# Designing a minibinder against an actinomycete polyketide cyclase

Target polyketide cyclase: MNTRTLERSAVLAAGPDEVWAVVGDFGGLAGWHPHLPPSTLEDGADAEVPGAVRAFAVGGQVVARELLLDHDAEARRYRYVLLDPVALPVDEYVATLAVHPHADGAELRWSAVYRGTDDVVPRVESLFGDGTYGTGLDALRERFARH

Starting binder: MTEEEKRERNERLADLLLRLADELLERSEGKGHFSPIFFAALMRQVERLRAGGELDEAFFEEFYAYADRFER

Modelled complex:
């Protein structure tokens, strides 16, 4: 088990505040991500308060739960940890979604740090890197390119 | 069906789901077609079968609709 990193990023044709208004809602990921089902915030939690858990369900069964670690609207960043990541044998998977100023608009970075063996890395890159982060960034590139 | 026959059927179904998951991961490598949410859903079905349960038909319908997007 070694510490691993994962990152995808895109430059979006919109200012940082406009991008953050779309992506900054921890409870609203499915509102812009085309491949994720809607989440539910457990226990009526506030999507901006650390300790909130977003749960994703397929066929009425919760299959993923993610715990908000921090949410900083001034920094345009939030971080969360995967709870019981049954999809892959990884430990301590902490993700960050952050919006940065960029000369051509804004840069959205979606990254993670996790612990895993060498054999898990290609699956993490495929499922999380491409399937979640890359897909979401592509959808936002298209969304903000429309004028 | 006896308990032994049900257990053997469930193991065969679980193995098929695991092979399906591996094939979908291989086909989606670098393409971003297969999300961790639906992969986790497959793994939960495998767990259900190995615990003596039944396939969840609602999962099947939702999973087939999701997987159909890879064929386009």
């Amino acid at each position: 088990m070694n510490t691993r990193t994962l990152e995808r990023s895109a430059v979006l044709a919109a200012g940082p505040d406009e991008v953050w208004a779309v992506v900054g809602d921890f409870g609203g990921l499915a509102g812009w991500h085309p491949h994720l089902p809607p989440s539910t915030l457990e226990d009526g939690a506030d999507a901006e308060v650390p300790g909130a858990v977003r749960a994703f369900a397929v066929g009425g069964q919760v299959v993923a739960r993610e715990l908000l670690l921090d949410h900083d609207a001034e920094a345009r960043r939030y971080r969360y940890v995967l709870l019981d990541p049954v999809a892959l044998p990884v430990d301590e998977y902490v993700a960050t979604l952050a919006v940065h100023p960029h000369a051509d608009g804004a840069e959205l970075r979606w990254s993670a740090v996790y612990r895993g063996t060498d054999d898990v890395v290609p699956r993490v890159e495929s499922l999380f890197g491409d399937g979640t982060y890359g897909t979401g960034l592509d959808a936002l590139r298209e969304r903000f390119a429309r004028h | 069906m006896t308990e032994e026959e049900k257990r053997e059927r469930n193991e065969r179904l679980a193995d098929l789901l695991l092979r399906l998951a591996d094939e979908l991961l291989e086909r989606s490598e670098g393409k971003g077609h297969f999300s961790p949410i639906f992969f986790a859903a497959l793994m939960r079905q495998v767990e259900r079968l190995r615990a003596g349960g039944e396939l969840d038909e609602a999962f099947f319908e939702e999973f087939y609709a999701y997987a159909d997007r890879f064929e386009r």

All structures and binding effects described here are computed predictions, not measurements.

## Helix 1, the adjoining loop and their neighbors

Predicted affinity (F34W with I37W): a decline from the starting design. Binder F34, in the loop before helix 2, rests against target L127, while I37, early in that helix, fits against target L36, P37 and F56. The variant cannot be placed reliably on the target, perhaps because one or both tryptophans are too bulky.

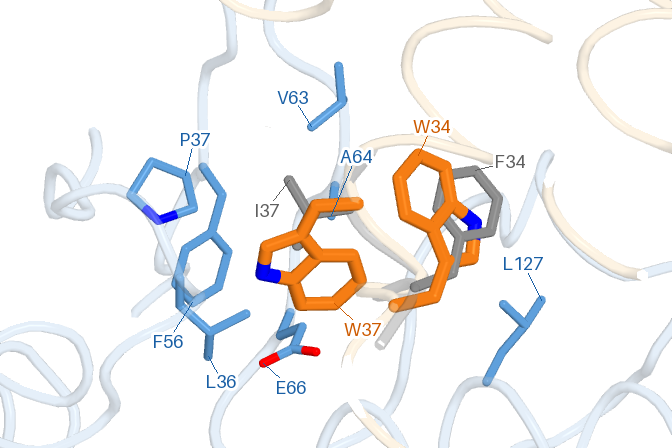
Binder substitutions F34W and I37W, with old side chains in gray, new ones in orange and target residues, including L36, P37, F56 and L127, in blue. Each close-up shows one of several predicted models, with close polar atoms joined by dashes; the discussion ignores those that don't recur across predictions.

L25E with H33Y seems to leave predicted affinity intact. In helix 1, binder L25 lies against target R123 and L127; glutamate instead forms a salt bridge with R123 and a hydrogen bond with target S126. Binder loop position 33 only grazes target H35 either way. The backbone hydrogen bond from binder G30 to target D130 disappears, so gains and losses may cancel.

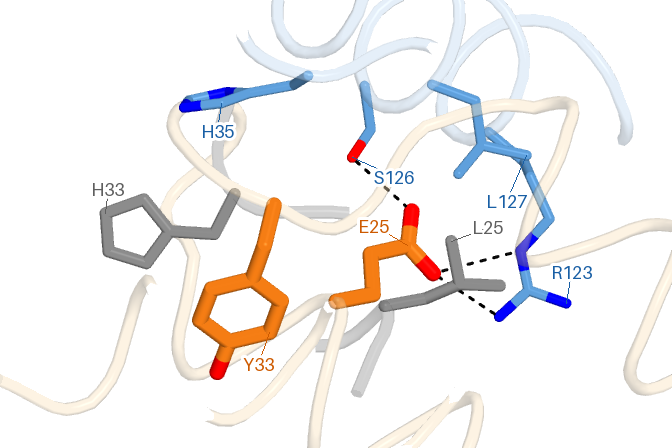
L25E and H33Y with target H35, R123, S126 and L127.

It seems that D22G and S28A, when placed in the starting design, are unfavorable to predicted binding. The original helix 1 residues only brush target R123 and S126, yet the variant has no dependable bound structure. Contacts explain little here, though glycine may destabilize the helix.

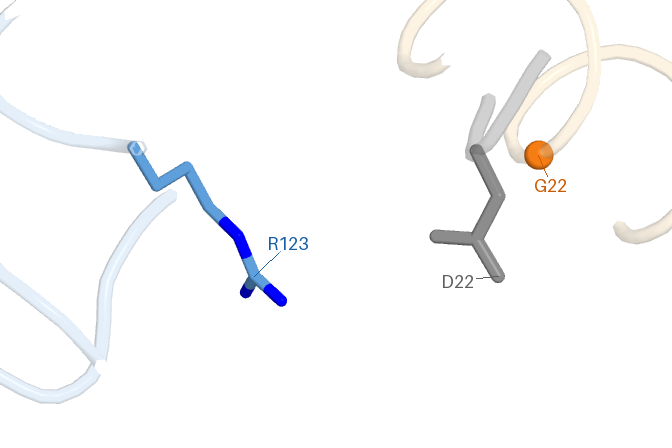
D22G with target R123.

Predicted affinity (L25E alone): essentially no departure from the starting design. The glutamate again bonds with target R123 and S126, and binder G30 again loses its hydrogen bond. This edge of the site appears to accept either nonpolar contact or charge pairing.

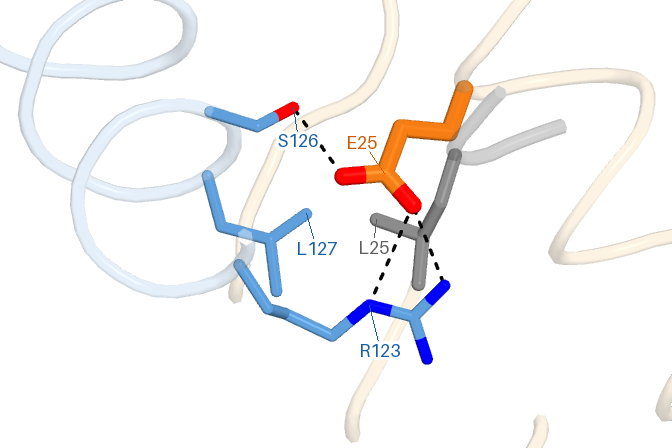
L25E with target R123, S126 and L127.

## Helix 3 and the rim of the interface

E47Q with R69K seems to preserve modelled affinity. Binder Q47, in helix 2, just reaches target V86, and K69, in helix 3, hydrogen-bonds to the backbone of target P34. Helix 2 gains some packing, possibly offset by loss of the binder's G30 bond.

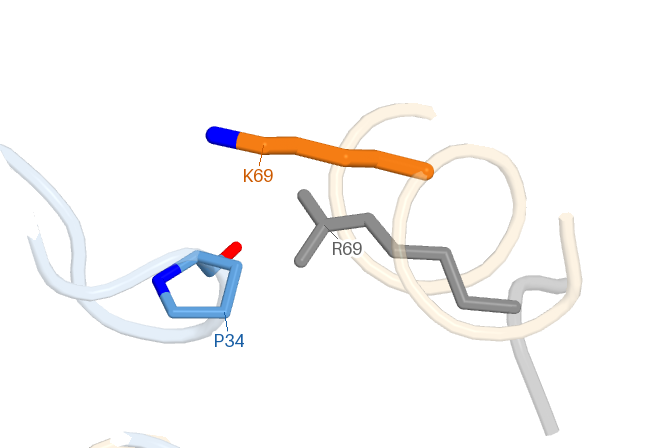
R69K with target P34, the old binder overlaid on the new pose.

F34G and E62S together appear inconsequential for predicted binding. Glycine gives up most of the contact with target L127, suggesting that the binder's F34 ring is dispensable here. In helix 3, serine retains glutamate's contact with target V58 and its hydrogen bond to the backbone of target G59, which needs no negative charge.

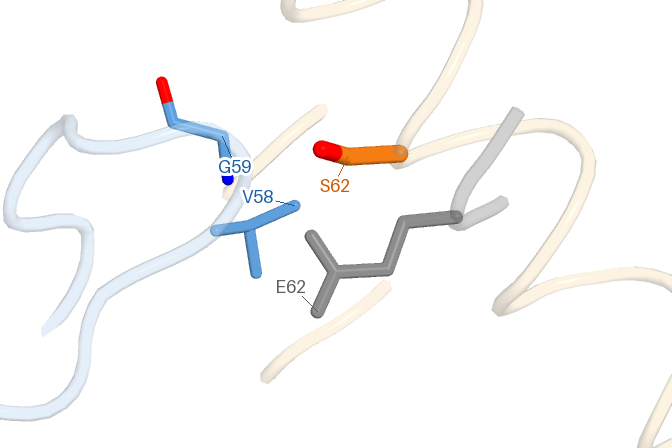
E62S with target V58 and G59.

Computed affinity (S35L with D56L): no real change. Binder loop residue L35 settles against target H35 and G131, but nearby binder G30 and G32 lose backbone hydrogen bonds to target D130 and T135, perhaps an even trade. L56, in the binder's other loop, only skims target Q61.

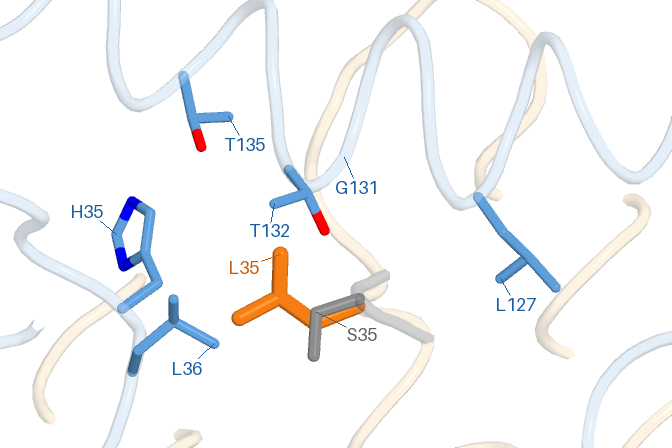
S35L with target H35, L36, L127, G131, T132 and T135.

## Helix 2 and the hydrophobic center

R44P with E47P seems to diminish predicted affinity sharply. Binder R44 normally lies along target Q61, V63 and V86 and forms a salt bridge with target D84, whereas E47 has no steady partner. No reliable complex emerges, probably because the prolines disrupt helix 2 as well as removing the arginine.

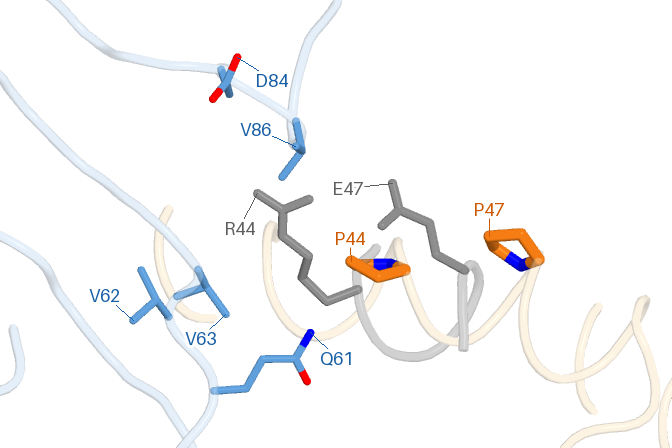
R44P and E47P with target Q61, V63, D84 and V86.

It seems that P36A and I37S, placed in the still unchanged starting design, are very unfavorable to modelled binding. At the start of helix 2, binder P36 meets target L127 and F128, and I37 covers target L36, P37 and F56. The variant's placement is uncertain. A small, polar serine may suit that hydrophobic patch poorly, though this pair cannot separate the two effects.

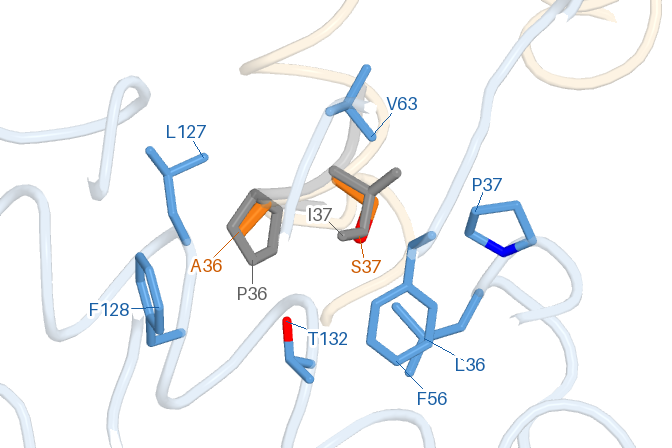
P36A and I37S with target L36, P37, F56, L127 and F128.

Predicted affinity (K31R with A41W): about level with the starting design. Binder loop position 31 loses a faint contact with target D130. In helix 2, tryptophan reaches target V63 as well as V58, but binder F38 and F59 lose their hold on V58, and binder A58 leaves target G59. The large ring apparently replaces its neighbors' contacts.

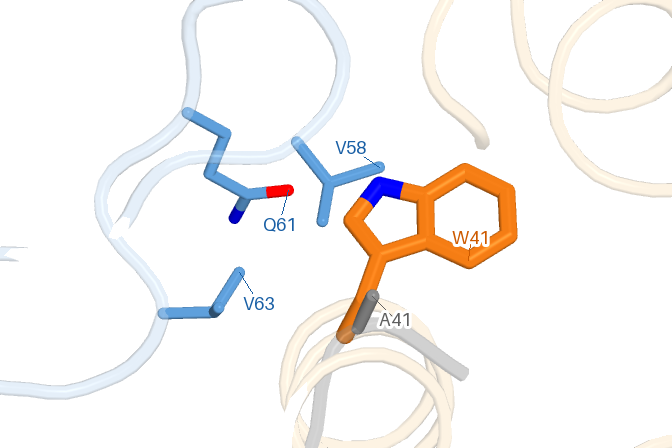
A41W with target V58, Q61 and V63.

P36A alone seems to enhance predicted affinity, and this variant becomes the best design so far. Alanine keeps the contacts with target L127 and F128, while its backbone gains hydrogen bonds to the L127 backbone and target T132. A likely reason is that alanine has the backbone NH that proline lacks. Further along, binder A41 and M43 gain contact with target V63 and V86, respectively, and binder R44 bonds to the V63 backbone. This result points to I37S as the likely liability in the earlier pair.

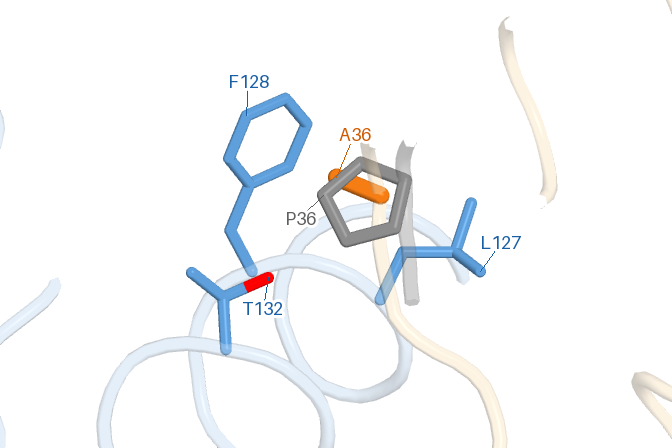
P36A with target L127, F128 and T132.

It seems that A40P and A41L, when placed in the best design so far, are strongly unfavorable to predicted binding. The two binder alanines face target V58, V63 and V86, and without them no convincing complex forms. Proline may distort helix 2, and leucine may crowd the interface.

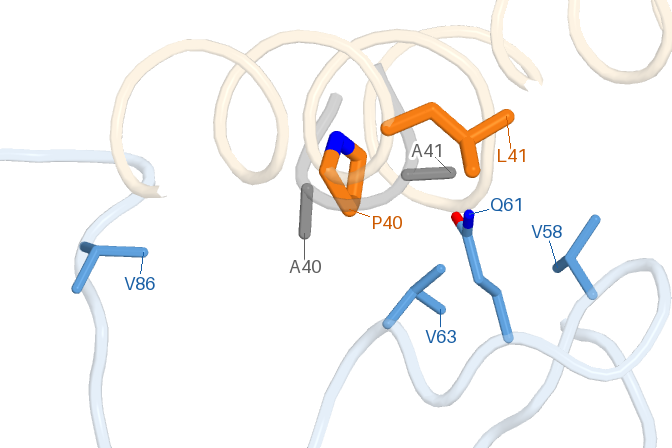
A40P and A41L with target V58, Q61, V63 and V86.

Modelled affinity (A36F with E47L): a decline from the best design so far. Phenylalanine touches target L127, F128 and T132 but loses alanine's backbone hydrogen bonds, perhaps because its bulk holds the backbone away. Binder L47 hardly reaches target V86, and a salt bridge between binder D22 and target R123 is among the other losses.

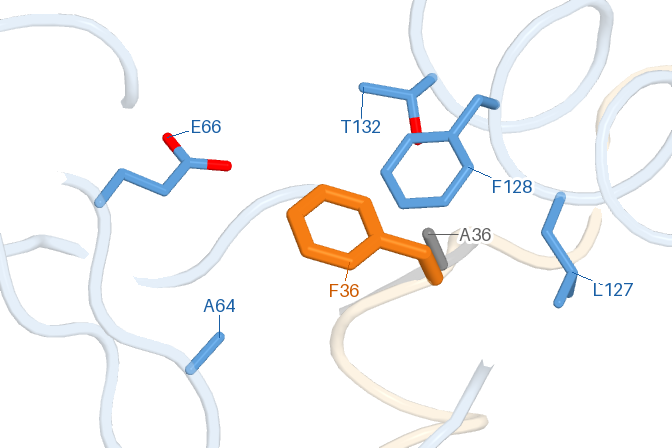
A36F with target A64, E66, L127, F128 and T132.

A41L with R69T seems to diminish computed affinity. Leucine reaches the same target valines as alanine, V58 and V63, while threonine loses a slight contact with target H35. Binder R44 loses its bond to the V63 backbone, and binder L25 parts from target R123. The binder may shift a little, but neither substitution can be singled out.

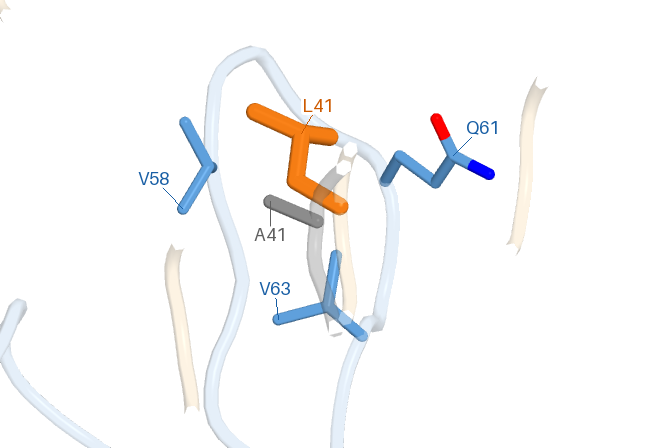
A41L with target V58, Q61 and V63.

K31L and E47D, added to the best design so far, appear unfavorable to predicted binding. Neither new side chain contacts the target steadily, so the cause is unclear. The effect may be indirect, since binder L25, M43 and R44 lose interactions with target R123, V86 and the V63 backbone, respectively.

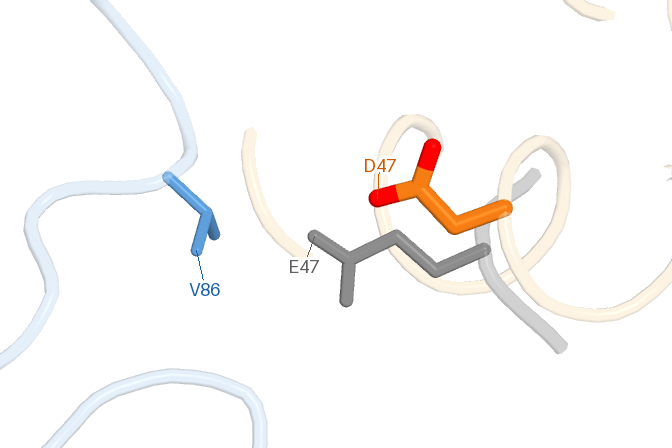
E47D with target V86.

Predicted affinity (F34Q with A40G): a steep decline, with no trustworthy bound structure. Beforehand, binder F34 leans on target L127, and A40 lightly touches target V63 and V86. Because an earlier variant tolerates losing the F34 ring, glycine loosening helix 2 is a plausible cause, although glutamine may contribute.

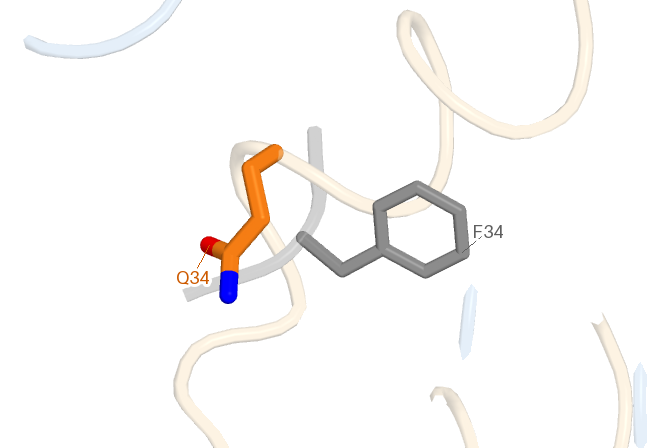
F34Q, with the old binder overlaid on the new pose and no target residue near enough to draw.

I37V with E47M seems to leave expected affinity intact, and neither is kept. Valine, branched and nonpolar like isoleucine, still covers target L36, P37 and F56. Binder M47 gains contact with target V86 as binder M43 loses it.

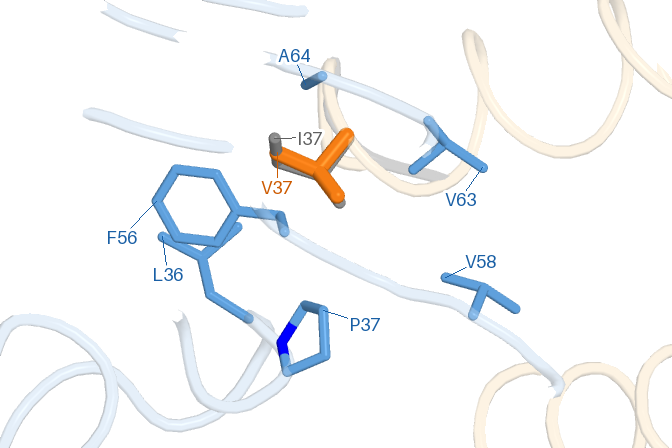
I37V with target L36, P37, F56, V58, V63 and A64.

## Polar contacts on either side of helix 2

It seems that L25E and D56N, when placed in the best design so far, are favorable to predicted binding, and both join P36A. Binder E25 pairs with target R123 and hydrogen-bonds to target S126, this time keeping contact with target L127. In the loop before helix 3, binder N56 bonds to the backbone of target G59, possibly because its amide can donate a hydrogen bond where aspartate cannot. L25E alone is neutral in the starting design, so the gain may come from D56N, the pairing or the A36 background.

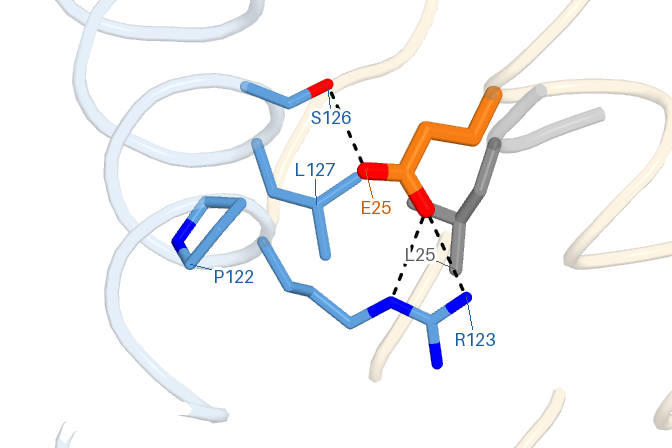
L25E with target P122, R123, S126 and L127.

Predicted affinity (S35N with A67V): an improvement over the best design so far, and both are kept. Where binder S35 makes only glancing contacts, the longer asparagine hydrogen-bonds to the backbone of target H35 and nestles against target L36, G131 and T132. This may outweigh the lost contacts of binder E25 with target L127 and binder G32 with target T135. Binder V67 has no steady target contact, but could contribute through helix 3.

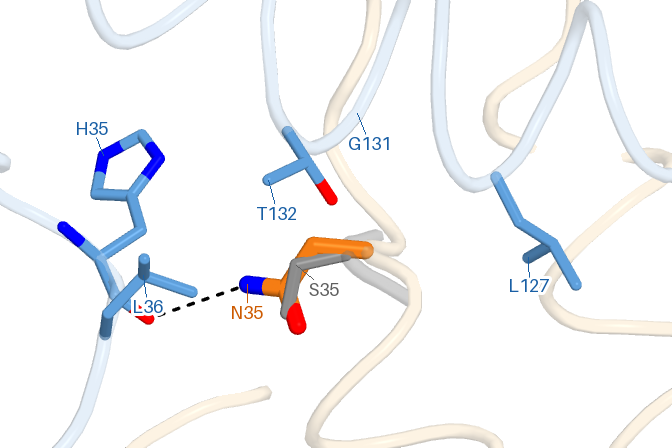
S35N with target H35, L36, L127, G131 and T132.

## The whole interface

The best design overall carries L25E, S35N, P36A, D56N and A67V. It is predicted to bind far better than the starting design, with a confidently modelled interface.

Final binder: MTEEEKRERNERLADLLLRLADELEERSEGKGHFNAIFFAALMRQVERLRAGGELNEAFFEEFYAYVDRFER

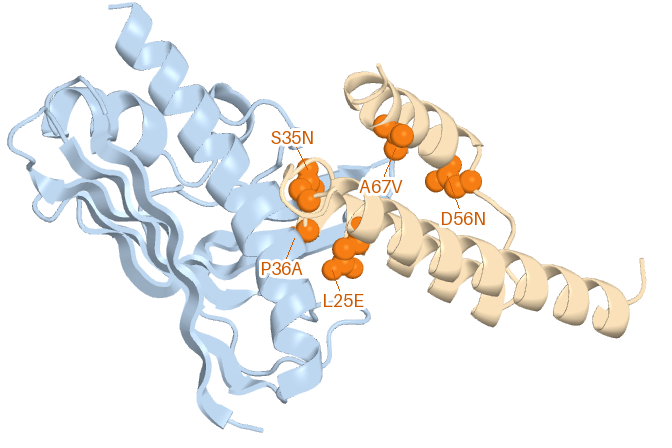
The final complex, with the target in pale blue, the binder in pale orange and side chains that differ from the start as orange spheres.

The predictions favor an intact helix 2 lying across the target's hydrophobic surface. Binder position 36 suits a small residue with a free backbone NH beside target L127 and T132, and position 37 suits isoleucine or valine against target L36, P37 and F56. Binder F38, F39, A41 and M43 extend the nonpolar face, while R44 pairs with target D84.

Around this center, the favored design uses polar side chains: acids at binder positions 22 and 25 for target R123, and asparagines at 35 and 56 for the backbones of target H35 and G59. Binder position 62 can also bond to G59 as either glutamate or serine.

The predictions argue against proline or glycine within the contacting helices, serine at binder position 37, and large aromatics at 36 or 37, while extra bulk at 41 shows no benefit. These cautions, like the support for the asparagines, rest on paired substitutions and are less certain than the predicted preference for alanine over proline at 36.